The target is an XRE family transcriptional regulator from Eubacteriales.

Target sequence: MITIKANLLKGKRALNGLTQKNIAEMIGVSEKTYNHKEAGKIKFKVDEIILLSSVFNLNISEINKIFFNNKLPNV

Starting nanobody sequence: EVQLVESGGGLVQPGGSLTLSCAASGFTLSDFNVAWYRQAPGKKRELVAYINTNSFPQYMKSVKGRFTISRDNAKNSVYLQMNSLRAEDTAVYYCAAKSAYGLFPYWGQGTLVTVSS

The two are predicted to dock like this:
Amino acid sequence: MITIKANLLKGKRALNGLTQKNIAEMIGVSEKTYNHKEAGKIKFKVDEIILLSSVFNLNISEINKIFFNNKLPNV
Amino acid sequence: EVQLVESGGGLVQPGGSLTLSCAASGFTLSDFNVAWYRQAPGKKRELVAYINTNSFPQYMKSVKGRFTISRDNAKNSVYLQMNSLRAEDTAVYYCAAKSAYGLFPYWGQGTLVTVSS
Repeated sequence: MITIKANLLKGKRALNGLTQKNIAEMIGVSEKTYNHKEAGKIKFKVDEIILLSSVFNLNISEINKIFFNNKLPNV
Repeated sequence: EVQLVESGGGLVQPGGSLTLSCAASGFTLSDFNVAWYRQAPGKKRELVAYINTNSFPQYMKSVKGRFTISRDNAKNSVYLQMNSLRAEDTAVYYCAAKSAYGLFPYWGQGTLVTVSS
């Protein structure tokens, strides 16, 4: 399992002024489930990564770093 | 001078509609994510709707299907179309502009929406 950069993800959410409850409602999960996903205990689905990347205005380098531990090829 | 100004609030009956505007001056709003928040008396401020720089909208569960957030970059503005209003939508509505890469959230002063018979 690729370990996400939990502290970077938390930082992006905080910079955008969004609570874990806000994000949970956006992606259609409980706040508890989002808390576990953000902590790296549960995987994000691809659609969730795409949505969060749009919400936080992440570029491809940031997506690779945060969600894929810089393991995506050709980035 | 940098300002973000909400307008369009007022008194409306349940089931009615209202359009809020959030206009920026002194900066280019198209470079910012914009969110609408609301705060009812005695309650914490809560997120209502969000739109990123690519005009991608997101809505909180309480307003999804009733509210529409949109962006008009030519007018340097963001709008909140509120339909099917309910008493629980009564609040002061604030817009906030936040850069994905910056630390400078700009806030408006708020506009009051009252939904009452």

All structures and binding outcomes here are computer predictions, not measurements.

In the binder's CDR3, K98 rests on target G17, and Y101 grazes target E62. How do K98->R and Y101->R together affect binding?

Very favourably: predicted binding improves greatly, and this mutant becomes the parent. R98 lies against target N16 as well as G17, while R101 finds no steady partner. The broader end of arginine may help at 98, but neither replacement can be credited alone.

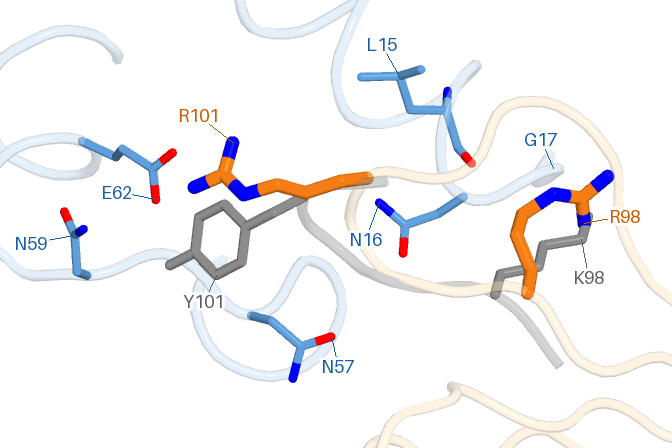
K98->R and Y101->R near target N16, G17 and E62, with old side chains gray, new ones orange and target residues blue. Only one of the repeated predictions is pictured each time, with dashes for its possible hydrogen bonds; only those that persist from model to model count as bonds in the text.

Binder N52, in CDR2, hydrogen-bonds to the backbone of target S54. Does N52->S reduce the hold on the target?

Yes, the predicted hold is reduced, so N52 stays. Serine only brushes target S54 and V55, and is probably too short to reach the backbone.

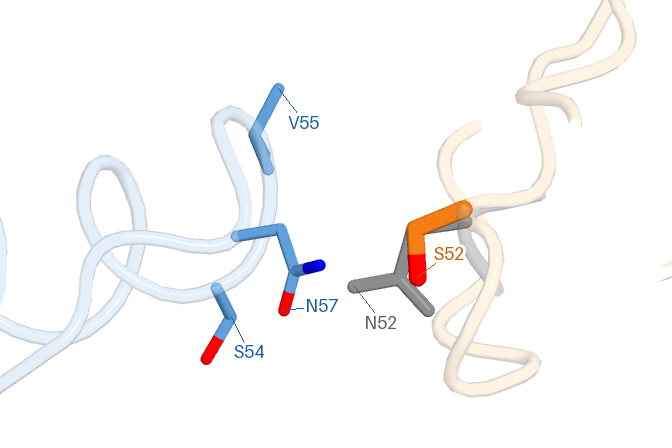
N52->S near target S54, V55 and N57.

Next to that backbone bond, binder T53 hydrogen-bonds to target N57. Would N52->S with T53->H make binding worse or better?

Much worse, by prediction. H53 keeps a bond to target N57 and packs against it, but S52 again lacks its bond, and binder Y37 loses one to the backbone of target G17. Since the drop exceeds that for serine alone, the bulkier histidine seems to add a cost.

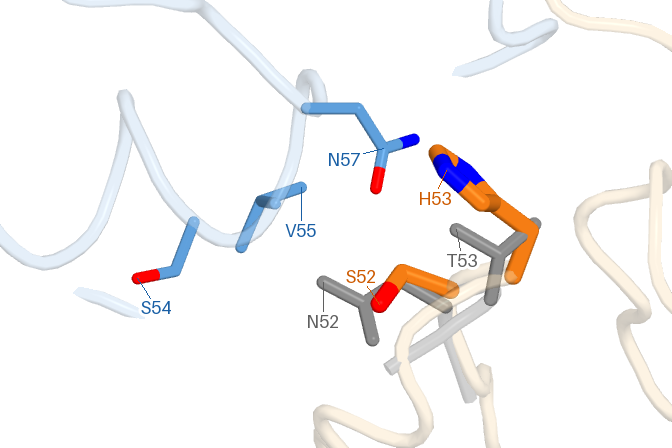
N52->S and T53->H near target S54, V55 and N57.

Binder N33, in CDR1, hydrogen-bonds to target N16 and N57. Would N33->R be a gain or a loss?

Neither: predicted binding is about the same, and the parent keeps N33. Arginine still bonds to target N16 and reaches the backbone of L15, while binder N54 picks up target N57. These new bonds may offset the one lost.

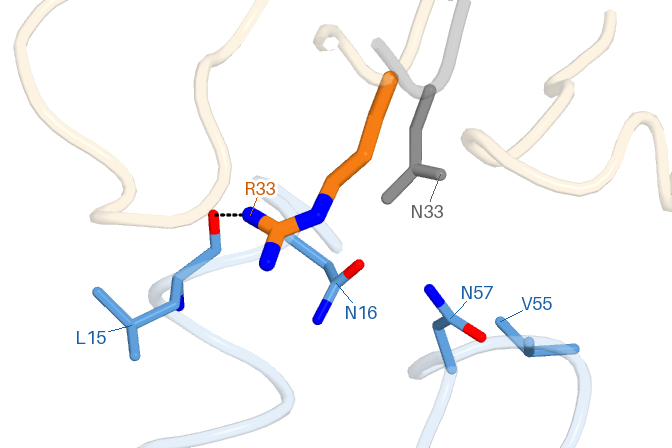
N33->R near target L15, N16 and N57.

Binder F56, in CDR2, lies against target S54 and V55. What is the effect of F56->I?

Neutral: modelled binding hardly changes, and F56 stays. Isoleucine only skims target S54, while binder N52 gains a bond to that serine and binder Q58 meets target V55. The ring appears dispensable, perhaps because its neighbours compensate.

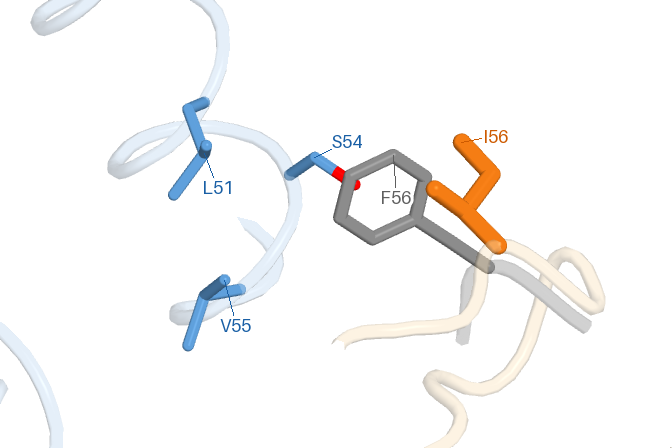
F56->I near target L51, S54 and V55.

Binder Q58, also in CDR2, sits against target M26 and L51. Does Q58->F loosen the hold?

No, the predicted hold becomes firmer, and F58 joins the parent. The ring covers target M26, S54 and V55, and binder Y50 now reaches M26 too. This largely nonpolar patch plausibly suits a phenyl ring better than a polar amide.

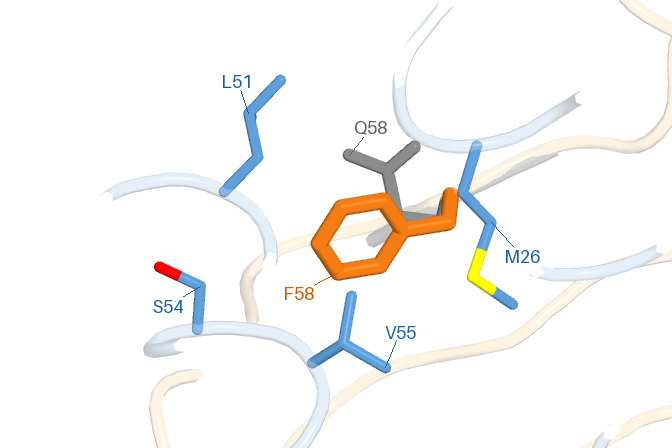
Q58->F near target M26, L51, S54 and V55.

With binder F58 now on target M26, S54 and V55, would F58->I make binding worse or better?

Worse, in the prediction. Isoleucine retains target M26 and V55 but not S54, and binder Y50 parts from M26. A branched side chain, though hydrophobic, apparently cannot cover the patch as a flat ring does.

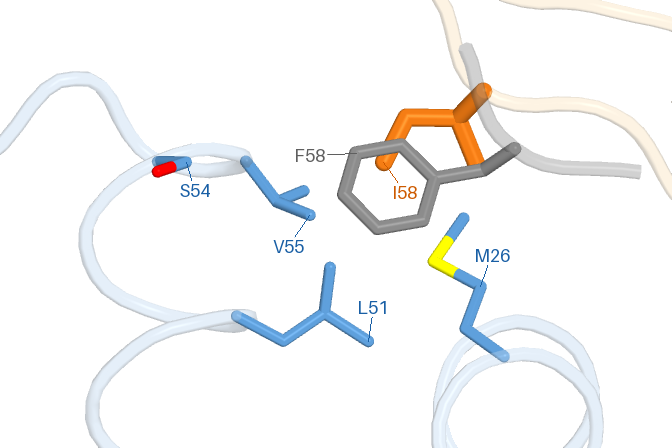
F58->I near target M26, S54 and V55.

Would F58->W, which offers those same three target residues a larger ring system, be a gain or a loss?

A large predicted loss. Tryptophan keeps only target M26, and binder Y50 no longer packs against target M26 or V55. The indole may be too big to settle without disturbing its neighbour.

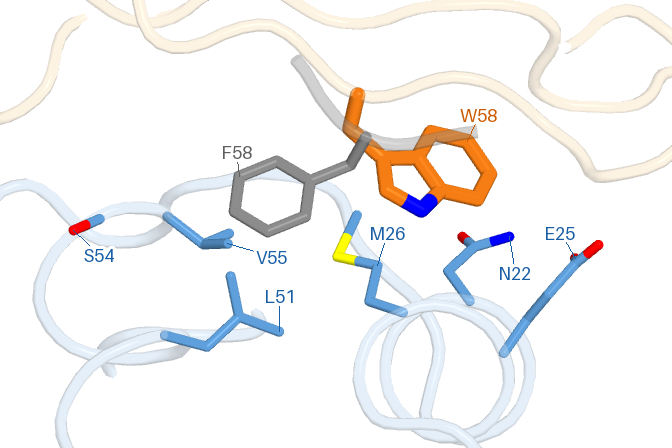
F58->W near target N22, M26, S54 and V55.

How does binding respond to F58->R, which swaps the ring on target M26, S54 and V55 for a charged chain?

Unfavourably: predicted binding suffers, and F58 remains. Arginine lies along target M26 and L51 and bonds to the M26 backbone, but leaves S54 and V55. The bond probably cannot repay the lost packing and the cost of a charge in nonpolar surroundings.

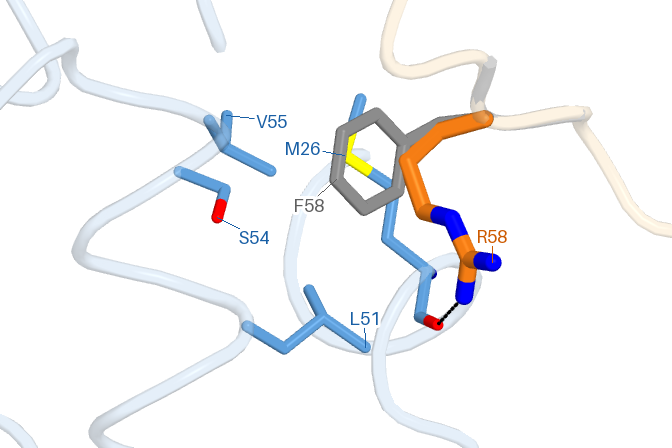
F58->R near target M26, L51, S54 and V55.

Binder P105, in CDR3, has no lasting contact with the target. Does P105->E weaken the hold?

No, the computed hold is firmer, and this mutant becomes the parent. Glutamate has no lasting contact either, so direct contacts do not explain the gain. A change in loop flexibility or charge is one possibility.

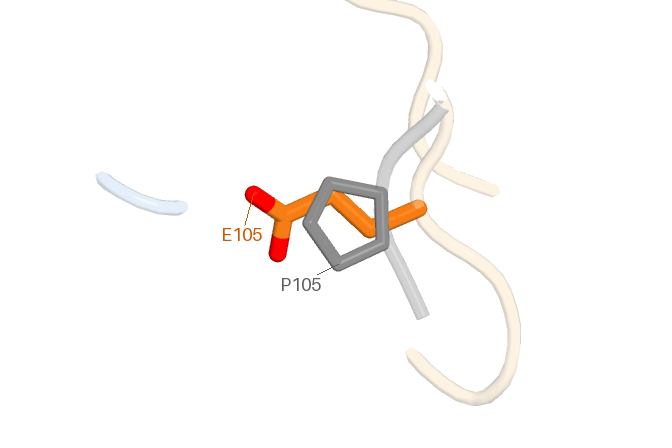
P105->E, with no target residue close enough to be drawn.

Binder Y50, in CDR2, packs against target L18, M26 and V55, and hydrogen-bonds to N16 and the V55 backbone. Would Y50->V leave binding better or worse?

Far worse, as modelled. Valine reaches only target M26, and a salt bridge that the parent now makes from binder R101 to target E62 also disappears. Valine presumably lacks both the reach to fill this site and a group to bond within it.

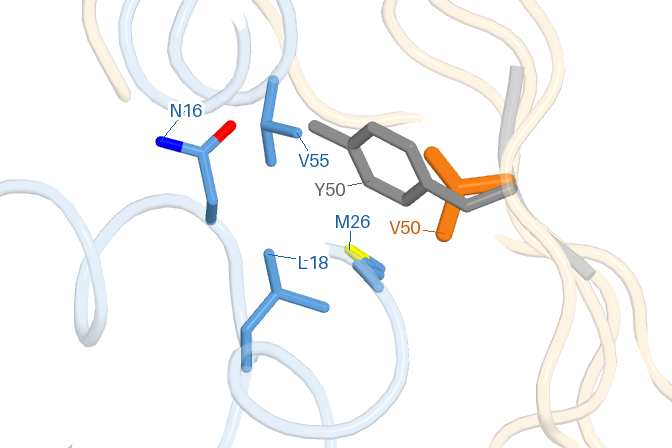
Y50->V near target N16, L18, M26 and V55.

Y50->D puts a carboxylate where tyrosine spans target N16, L18, M26 and V55. Is that a gain or a loss?

A heavy loss in predicted binding. Aspartate makes neither hydrogen bond and scarcely meets target M26, and the salt bridge from binder R101 goes again. A short, charged side chain seems ill suited to these nonpolar neighbours.

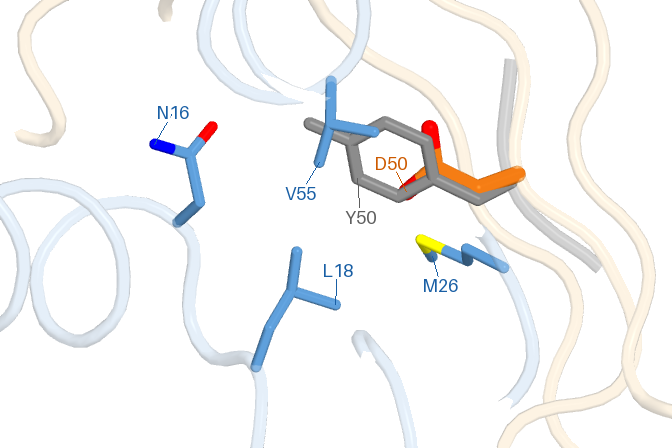
Y50->D near target N16, L18, M26 and V55.

Binder F58 covers target M26, S54 and V55, while binder R101 pairs with target E62 near the like charge of target K12. What do F58->A and R101->V do together?

They are unfavourable: computed binding suffers. A58 keeps only target M26, and V101 just grazes target L15. Removing the repulsion apparently does not make up for losing the ring and the salt bridge, though the two replacements cannot be judged separately.

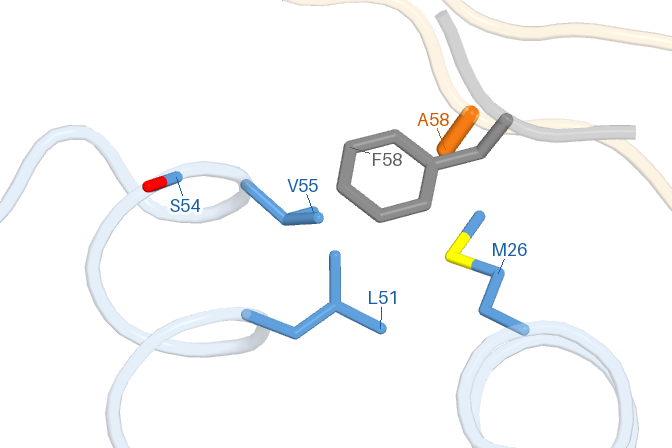
F58->A near target M26, S54 and V55.

Binder N52 bonds to the backbone of target S54, and A100 in CDR3 rests on target N57. Do N52->T and A100->Y reduce the hold?

Yes, the modelled hold is reduced. Tyrosine still packs only against target N57, while threonine misses the backbone bond and binder F58 slips off target S54. The missing bond echoes the serine mutant, although Y100 may share the blame.

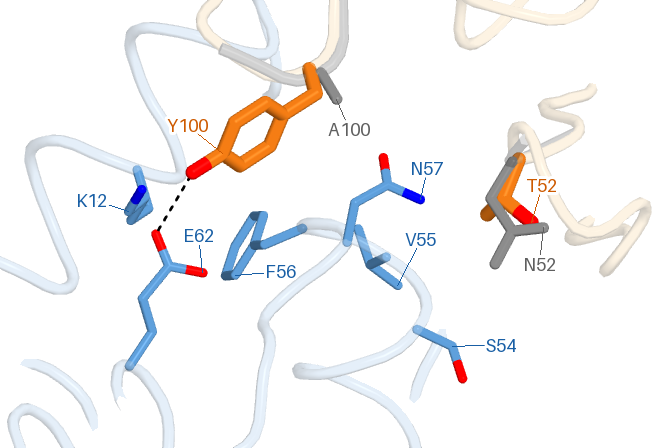
N52->T and A100->Y near target S54, V55, N57 and E62.

Binder G102, in CDR3, lightly touches target L15, and F58 sits on target M26, S54 and V55. Would F58->M with G102->A make binding worse or better?

Much worse, by prediction. Methionine meets target M26, L51 and V55, and A102 has no steady partner. Binder Y50 loses its packing with target M26 and its bond to the V55 backbone, which may matter, but this mutant alone cannot show which replacement is responsible.

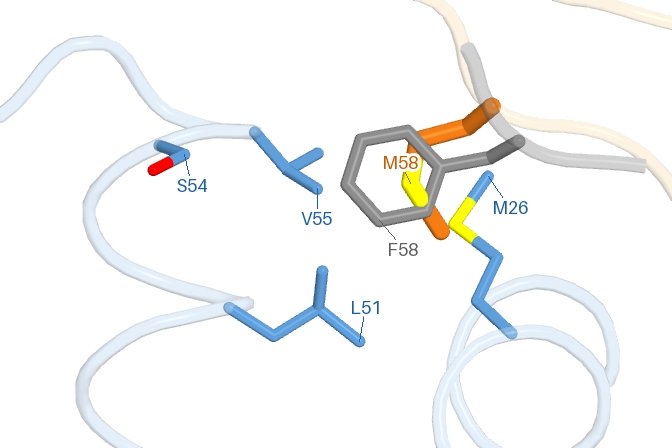
F58->M near target M26, L51, S54 and V55.

Binder N33 bridges target N16 and N57 with hydrogen bonds. Would N33->T be a gain or a loss?

A predicted loss. Threonine makes neither bond and only brushes target N16, while binder A100 comes off target N57. It probably lacks the reach that lets both asparagine and arginine bond to N16.

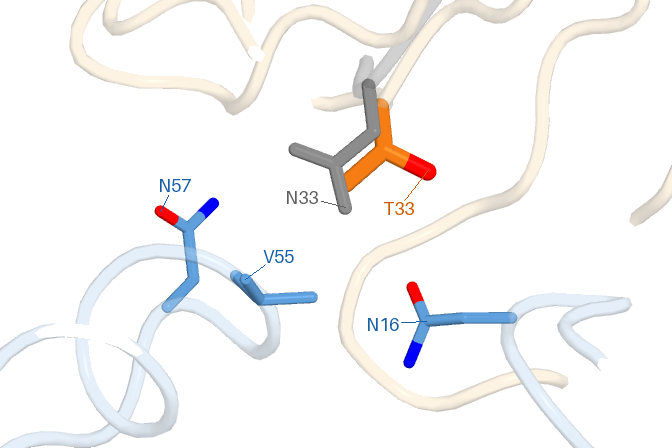
N33->T near target N16, V55 and N57.

Binder Y59, in CDR2, skims target E25, while N33 bonds to target N16 and N57. What is the effect of N33->Y with Y59->S?

Unfavourable: predicted binding declines. Y33 bonds to the backbone of the target's F56 but merely packs against N16, S59 has no steady contact, and binder F58 leaves target S54 and V55. This fits a need for the N16 bond, though either replacement could contribute.

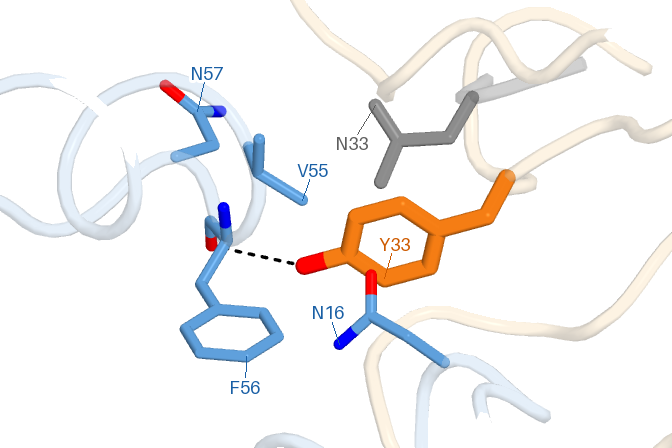
N33->Y near target N16, V55, F56 and N57.

Does F58->M by itself, replacing the ring on target M26, S54 and V55, weaken the hold?

Yes, the predicted hold is greatly reduced, even with G102 intact. Methionine touches target M26, L51 and V55 but misses S54, and binder Y50 again loses M26. A flexible chain may support the site less well than a ring, but the contacts do not explain why it fares worse than isoleucine.

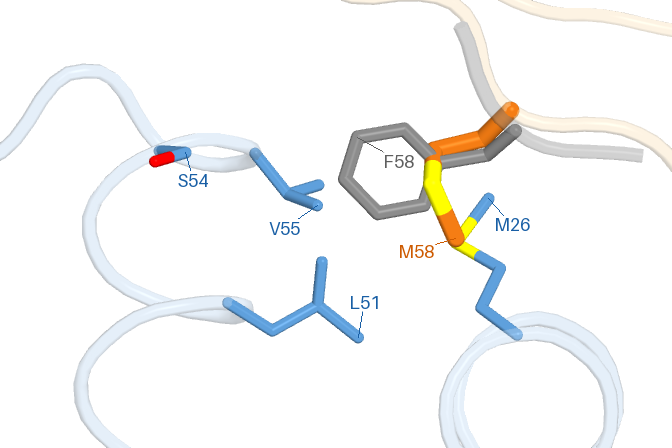
F58->M near target M26, L51, S54 and V55.

Binder Y50 bonds to target N16 and the V55 backbone amid L18, M26 and V55. Would Y50->M make binding worse or better?

Worse, as computed, so the parent stands. Methionine packs against target M26 and V55 but gives up L18 and both bonds. The packing it retains may be why it costs less than valine or aspartate.

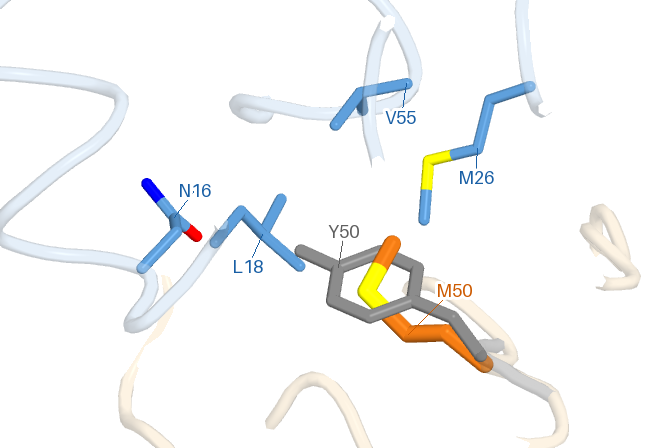
Y50->M near target N16, L18, M26 and V55.

The best design carries K98->R, Y101->R, Q58->F and P105->E. It is predicted to bind far better than the start, with a confidently modelled interface.

Final sequence: EVQLVESGGGLVQPGGSLTLSCAASGFTLSDFNVAWYRQAPGKKRELVAYINTNSFPFYMKSVKGRFTISRDNAKNSVYLQMNSLRAEDTAVYYCAARSARGLFEYWGQGTLVTVSS

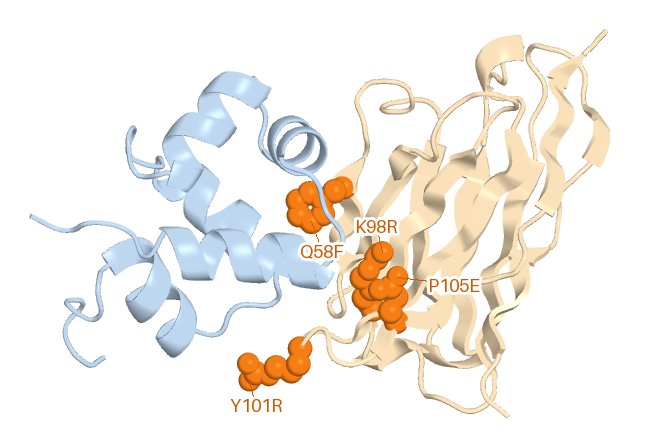
The final complex, with the target pale blue, the binder pale orange and side chains that differ from the start as orange spheres.

The predictions favour a binder that covers the target's nonpolar patch at M26 and V55 with two aromatic residues: tyrosine at 50, which also bonds to target N16 and the V55 backbone, and phenylalanine at 58. Around them they favour polar side chains long enough to form hydrogen bonds, with asparagine at 52 for the backbone of target S54, and asparagine or arginine at 33 for target N16. In CDR3 they favour arginines at 98 and 101, tested as a pair and lying by target N16 and E62 respectively, and glutamate at 105 for reasons that remain unclear.

Binder position 56 tolerates isoleucine. The models disfavour giving up the tyrosine at 50, exchanging the phenyl ring at 58 for an aliphatic, charged or larger side chain, and placing short hydroxyl side chains at 33 or 52.